# Refining a minibinder against a DUF3617 family protein

Target, a DUF3617 family protein from Brevundimonas: MKKSIIVLSAVAGLAASPALAENWNVISRSSATAFMVDVDSIAQADGVTSARLARVPAKGEPTDLSHSIGTVSFRCAANQSKAGEEVYYGPDGAEQERIDDGYDFEPIVRNSLDSYVKEIVCEDKRGTAAFPTIRAFIEAGRPDSR

Starting binder: SIIERLRELRRRDPEAYRELVREIRRRARHIVSRLPIDESWKNADSLDPQVLDIDLLDRILLAQPADVPDVMRDHYRRSGGDTEILERLVN

Predicted complex (target, then binder):
Amino acid sequence: MKKSIIVLSAVAGLAASPALAENWNVISRSSATAFMVDVDSIAQADGVTSARLARVPAKGEPTDLSHSIGTVSFRCAANQSKAGEEVYYGPDGAEQERIDDGYDFEPIVRNSLDSYVKEIVCEDKRGTAAFPTIRAFIEAGRPDSR
Amino acid sequence: SIIERLRELRRRDPEAYRELVREIRRRARHIVSRLPIDESWKNADSLDPQVLDIDLLDRILLAQPADVPDVMRDHYRRSGGDTEILERLVN
Repeated sequence: MKKSIIVLSAVAGLAASPALAENWNVISRSSATAFMVDVDSIAQADGVTSARLARVPAKGEPTDLSHSIGTVSFRCAANQSKAGEEVYYGPDGAEQERIDDGYDFEPIVRNSLDSYVKEIVCEDKRGTAAFPTIRAFIEAGRPDSR
Repeated sequence: SIIERLRELRRRDPEAYRELVREIRRRARHIVSRLPIDESWKNADSLDPQVLDIDLLDRILLAQPADVPDVMRDHYRRSGGDTEILERLVN
């Protein structure tokens, strides 16, 4: 009986869901970088709402898996954001470095990248382009978002 | 120059170079997160100083550490010799 409960807890999103349930919503693109938010990573605790933001080179071969993923945190009502831990991945898709810069919450600048991430994270807005993984976006040819 | 000092450090002390690149990336991430964006920053051929700065910062954040001096050199050339943001990132 209790052992069955342990098996159910393994299904409760720790063993299966977080590793597989990515949903990268394309936000915007510069000439150098595509920006994507994992909308399935959105989490709220203690008045803070956070999500993962990916930076992917806008140009490159389909085999170049270089990218970074950072945590961005929001105090949505206060219009403040904070950059958290950033993980850097090399061309083979392997983690190269993990850095937490220790930023504090700061006011979000109007029309900044964080202001558009806030629309998705705090206000549940979505773009039309989404990918199940960063690799899928890269292998699709790094398509422009609208 | 800033770029020559980076290349010398990379050669002389690779671990110290990696730590400096980490700090450069820290500064780049903070600066770019606070810059306003619009459709003009998507133009790869733009010579608008703000667009050039955004391009530099975005490229630094994704470049291999060894390539950072080359990314900065490209910005220096495209900007007509502007070192202002390079100094903010390194110093």

All structures, and all judgments of whether a swap helps or harms binding, are computed rather than measured.

## Trial 1

Where does R22→K with H30→Q stand relative to the starting binder, the first template?

Result: Far behind in predicted binding. In the template's helix 2, R22 forms a salt bridge with target E97, and H30 hydrogen-bonds to target E106. The replacements may not reproduce these links, but the variant cannot be placed reliably.

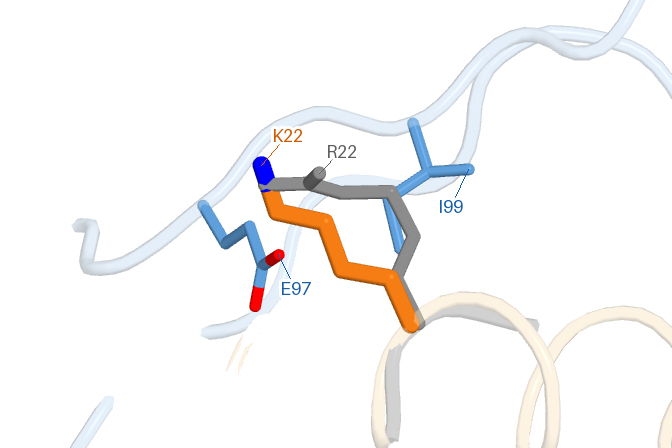
R22→K near target E97 and I99, with the old side chain gray, the new one orange and target residues blue. The close-ups each come from a single predicted structure, whose polar contacts are dashed; the text follows the consensus of the predictions, so the two can differ.

## Trial 2

Does E39→H with D58→N bind better or worse than the template?

Result: Better, by prediction, and this becomes the template. Binder loop position 39 has no steady contact before or after. In helix 3, N58 stays against target T33 but loses aspartate's hydrogen bond to target S30, while binder R26 gains one to the backbone of target D100. Shedding negative charge may help, though neither swap is isolated.

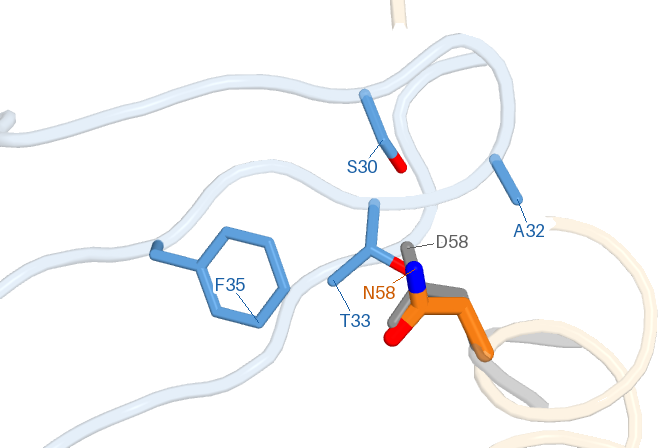
D58→N near target S30 and T33.

## Trial 3

What is the verdict on L35→I with K42→I: tighter, looser or the same?

Result: Much looser, as modelled, with no dependable pose. In the template's loop, L35 only grazes the target and K42 sits near the like-charged target R146. These contacts do not explain the drop.

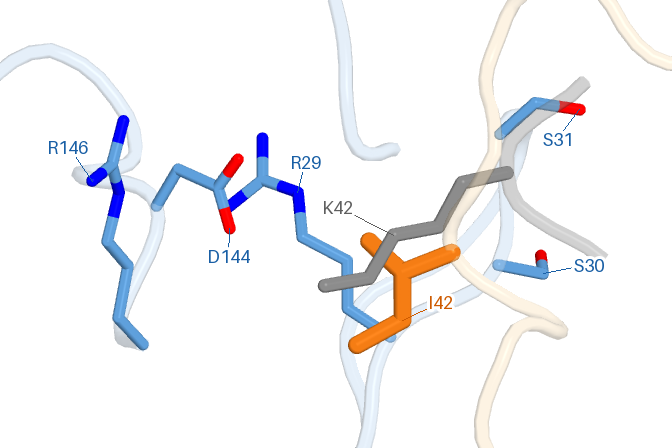
K42→I near target R29, D144 and R146.

## Trial 4

Where does H30→R with R34→Q stand against the template?

Result: Far behind in computed binding. Both helix 2 positions keep some packing but lose their bonds to target E106, and binder Q34 also lacks arginine's hydrogen bond to the backbone of target P107. Leaving the acidic side chain without these partners is a plausible cost.

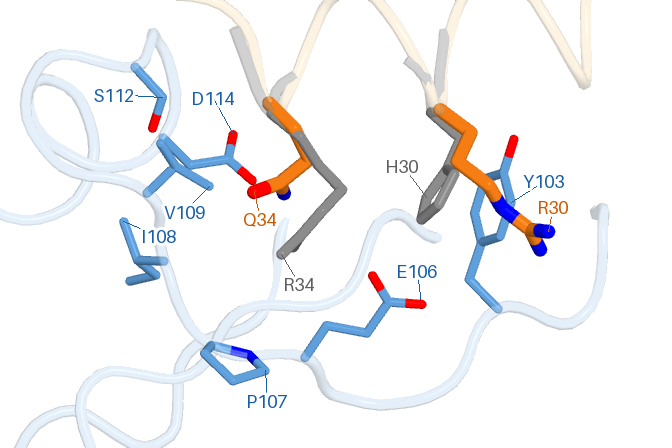
H30→R and R34→Q near target Y103, E106 and P107.

## Trial 5

Would H30→R with K42→I bind better or worse?

Result: Far worse, the prediction says. The swaps replace a histidine touching target Y103 and E106 and turn a charged loop residue hydrophobic. Without a credible pose, the cause stays open.

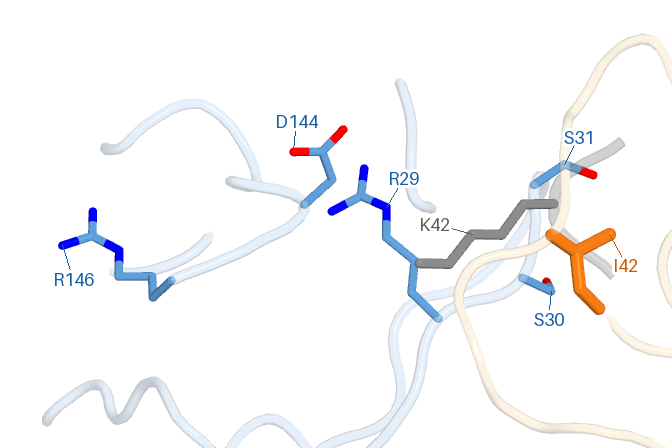
K42→I beside target S30, S31 and R146.

## Trial 6

Is binding tighter, looser or unchanged with S40→P and K42→I?

Result: Predicted to be much looser, with no settled placement. Binder S40 has no steady target contact to lose. Proline restricts the backbone, so the loop's shape may suffer, but K42→I could also be responsible.

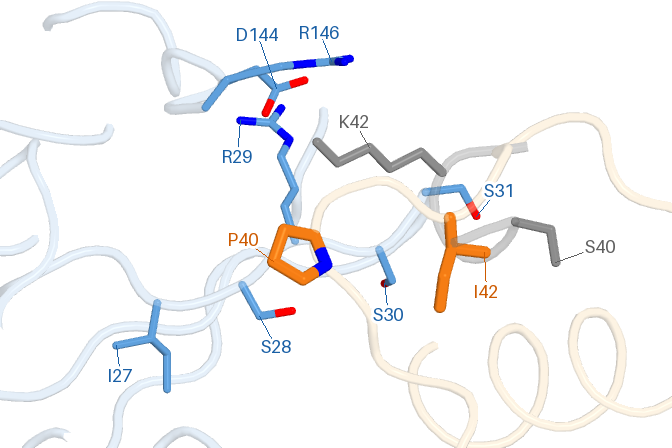
S40→P and K42→I near target R29, S30 and S31.

## Trial 7

How does R26→F with S33→E compare with the template?

Result: It falls far behind in modelled binding and cannot be positioned confidently. In the template's helix 2, S33 only brushes the target, while R26 lies against target I99 and hydrogen-bonds to the backbone of target D100. Phenylalanine's side chain cannot make that bond, and the new glutamate may repel target D114.

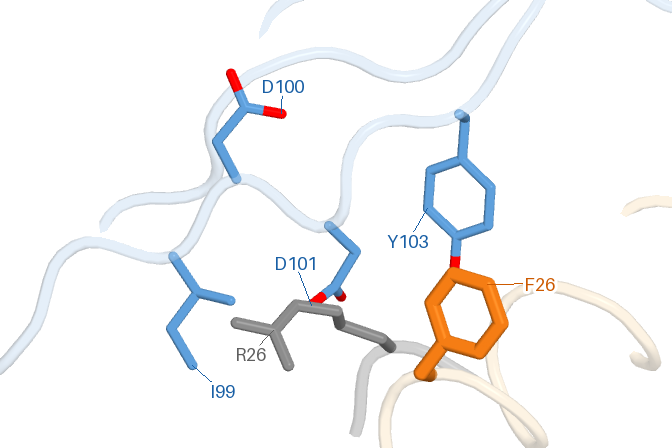
R26→F near target I99, D100 and D101.

## Trial 8

If you order H30→R with W41→Y, should you expect better or worse binding?

Result: Better; predicted binding improves, and the template takes on both swaps. Binder R30 trades histidine's packing and hydrogen bond for a salt bridge with target E106. In the loop, W41 touches target S30, S31 and F35, whereas Y41 rests against target R29 and D144. The charge pair, the relocated ring or both may account for the gain.

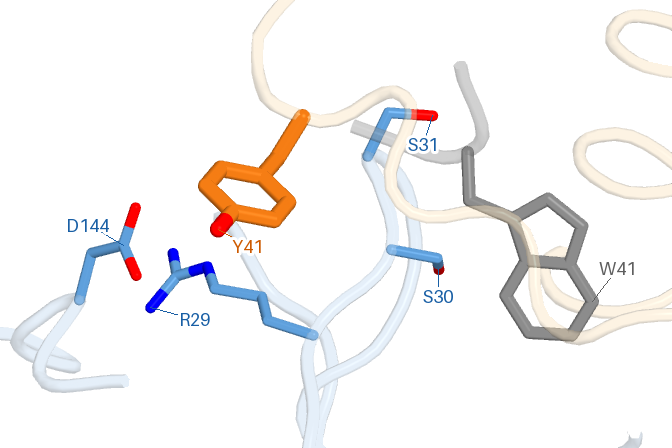
W41→Y near target R29, S30 and D144.

## Trial 9

On this template, is S40→P with K42→I tighter, looser or the same?

Result: Much looser again in the prediction, with no reliable pose. Binder S40 only skims target S31 and K42 has no steady partner, so an effect on loop shape seems likelier than a lost contact.

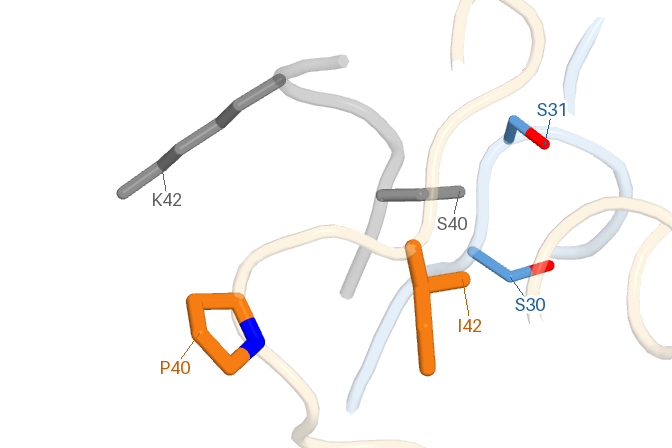
S40→P and K42→I near target S30 and S31.

## Trial 10

Where does R34→Q with L35→I stand?

Result: Far behind the template in predicted binding, and its placement is uncertain. Binder L35 hardly meets the target, but R34 pairs with target E106, bonds to the target P107 backbone and leans on target V109. Shorter, neutral glutamine probably cannot do all this.

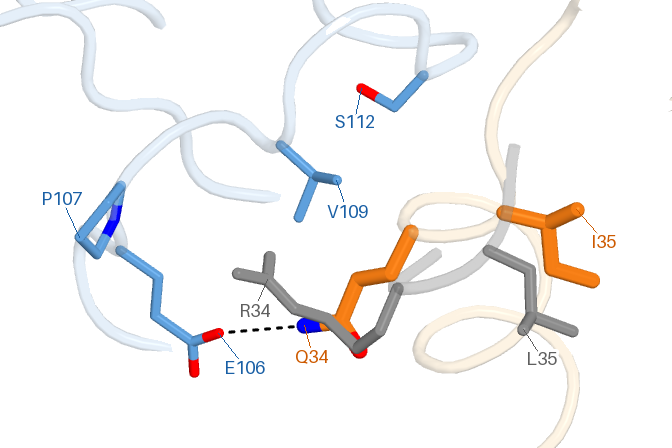
R34→Q and L35→I near target E106, V109 and S112.

## Trial 11

Does S40→P with N43→E improve or weaken binding?

Result: Computed binding drops sharply. Binder P40 loses serine's faint touch on target S31, and E43 just reaches target R146. Helix 2 actually gains contacts, so the contacts do not explain the loss; loop strain is one possibility.

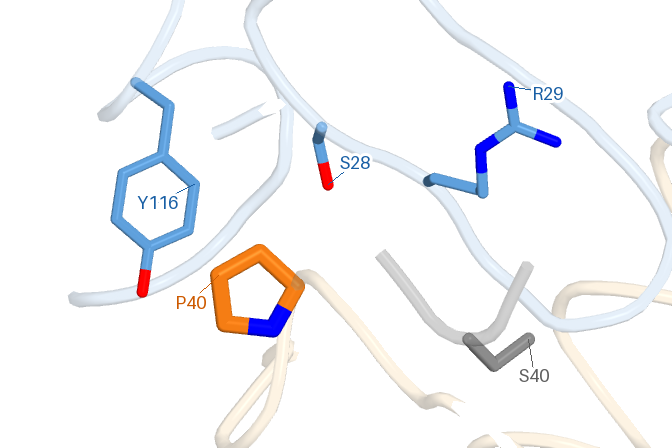
S40→P near target S28, R29 and Y116.

## Trial 12

What is the verdict on S40→P with N58→D?

Result: Much looser, as predicted. Binder D58 regains its hydrogen bond to target S30 and P40 has no steady partner. Despite new polar links from helix 2, packing against target F35, P91 and I99 disappears. Either the proline or the restored charge could be at fault.

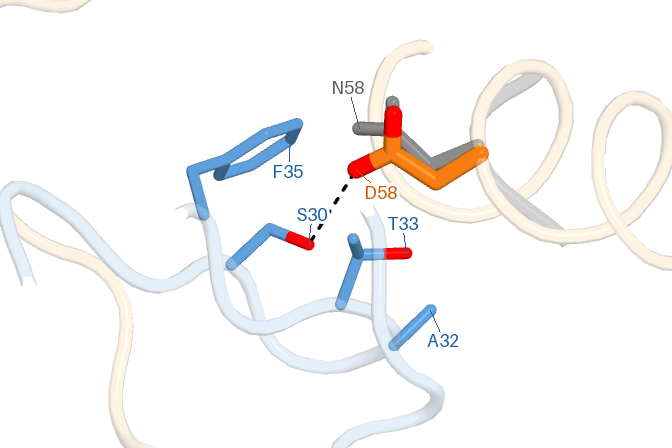
N58→D near target S30 and T33.

## Trial 13

Is K42→I with Q64→E ahead of, behind or level with the template?

Result: Far behind in modelled binding, with no trustworthy pose. Binder Q64, just past helix 3, touches target P91 and hydrogen-bonds to target Q96. Glutamate adds charge and removes a hydrogen-bond donor, but K42→I again clouds the reading.

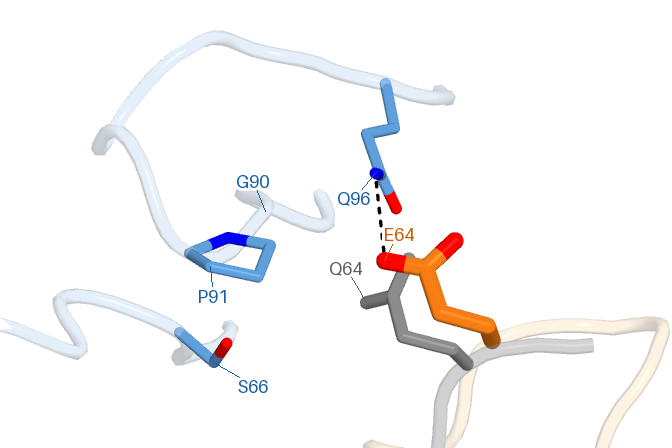
Q64→E near target P91 and Q96.

## Trial 14

Would V32→R with R34→Q bind better or worse?

Result: Far worse by prediction, and no clear pose emerges. Binder V32, in helix 2, has no steady target contact. An arginine there apparently cannot stand in for binder R34 and its salt bridge to target E106.

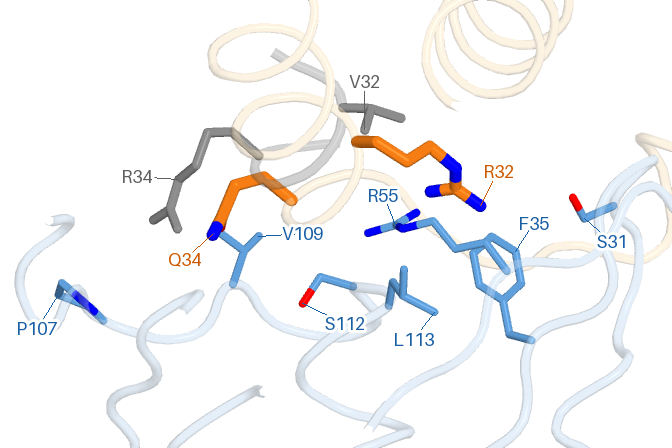
V32→R and R34→Q near target F35, P107 and V109.

## Trial 15

Do S40→D and Y41→L tighten, loosen or preserve binding?

Result: They are predicted to loosen it greatly. Binder D40 only grazes target S30, while L41 keeps tyrosine's contact with target R29 but not with D144. The loop may need an aromatic ring's reach, or may tolerate the added acid poorly.

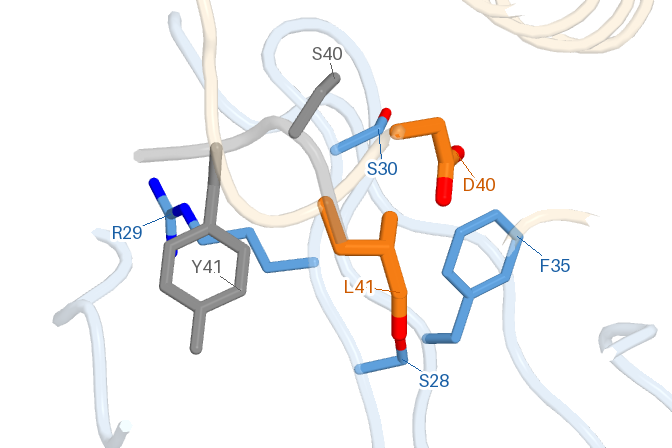
S40→D and Y41→L near target R29 and S30.

## Trial 16

How does R29→K with L62→F rank against the template?

Result: Far behind in computed binding, with no convincing placement. Binder R29, in helix 2, forms a salt bridge with target E86, and L62, in helix 3, nestles among target R55, V56, P57, H67 and S68. Lysine may lack the reach, or phenylalanine may be too bulky.

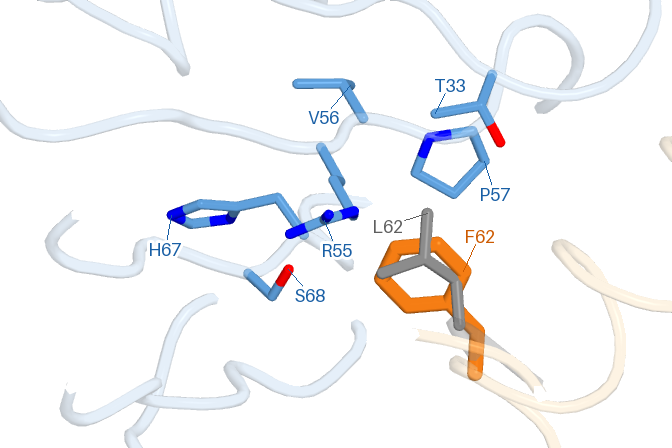
L62→F near target V56, P57 and H67.

## Trial 17

Is Y41→F with L62→F a better or worse binder?

Result: Far worse, as modelled. Lacking the hydroxyl, binder F41 lies against target S30 instead of R29 and D144. Binder F62 keeps most of leucine's neighbors but loses target V56, suggesting a poorer fit. Either swap may matter.

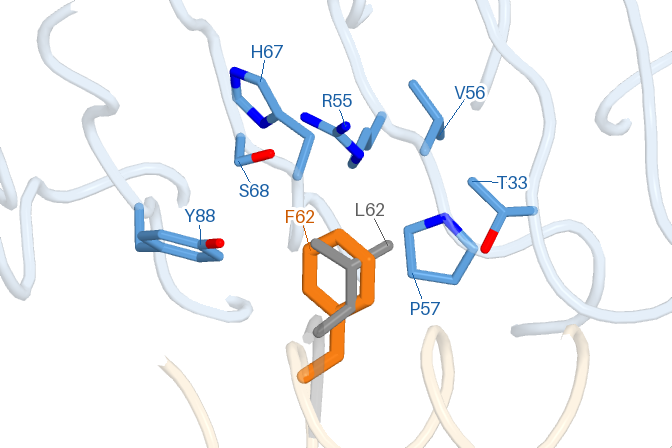
L62→F beside target R55, V56 and S68.

## Trial 18

Is R34→Q with L61→E tighter, looser or the same?

Result: Much looser in the prediction, with the pose unresolved. Binder Q34 cannot form arginine's salt bridge to target E106. Binder L61, in helix 3, only brushes target R55 and Y88, so the role of its swap is unclear.

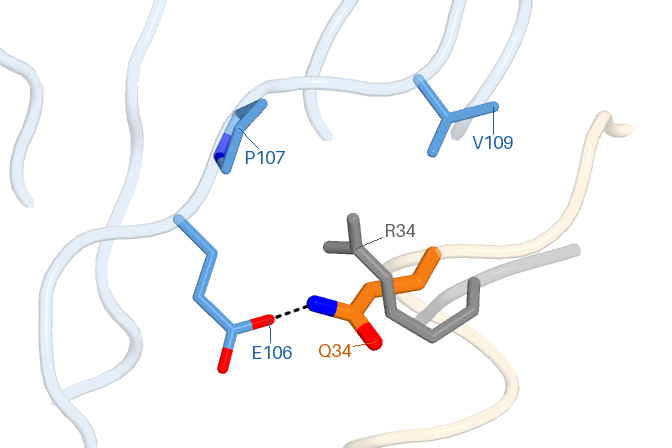
R34→Q near target E106, P107 and V109.

## What this target wants

The best design comes from trial 8 and carries H30→R, E39→H, W41→Y and D58→N. It is predicted to bind far better than the start, with a confidently modelled interface.

Final binder: SIIERLRELRRRDPEAYRELVREIRRRARRIVSRLPIDHSYKNADSLDPQVLDIDLLNRILLAQPADVPDVMRDHYRRSGGDTEILERLVN

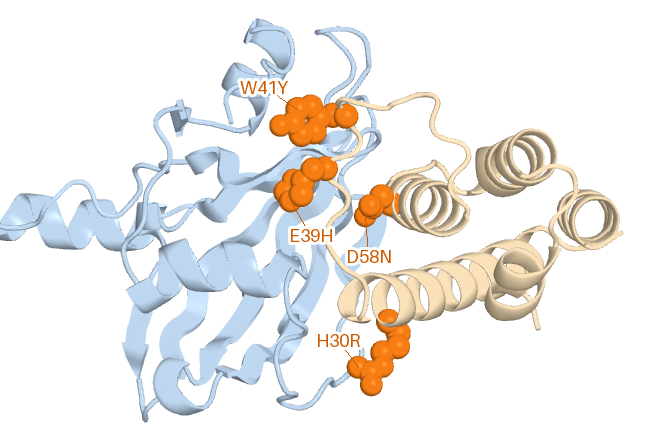
The final complex, with the target pale blue, the binder pale orange and side chains that differ from the start as orange spheres.

The predictions favor arginines along binder helix 2 facing the target's acids: R22 and R25 at target E97, R29 at target E86, and R30 and R34 at target E106.

In the binder's loop, they favor hydrophobic I37 against target F35, L113 and Y116, and tyrosine at 41 against target R29 and D144. Binder H39, initially without a partner, hydrogen-bonds to target S28 in the final model. Further along the binder, they favor neutral N58 on target T33, leucine at 62 beside target V56, and Q64 bonding to target Q96.

The predictions argue against R34→Q, S40→P, K42→I and L62→F, since every variant carrying one fares far worse. Swaps always come in pairs here, so individual blame is an inference. Still, binder S40 and K42 look worth keeping even though they scarcely contact the target.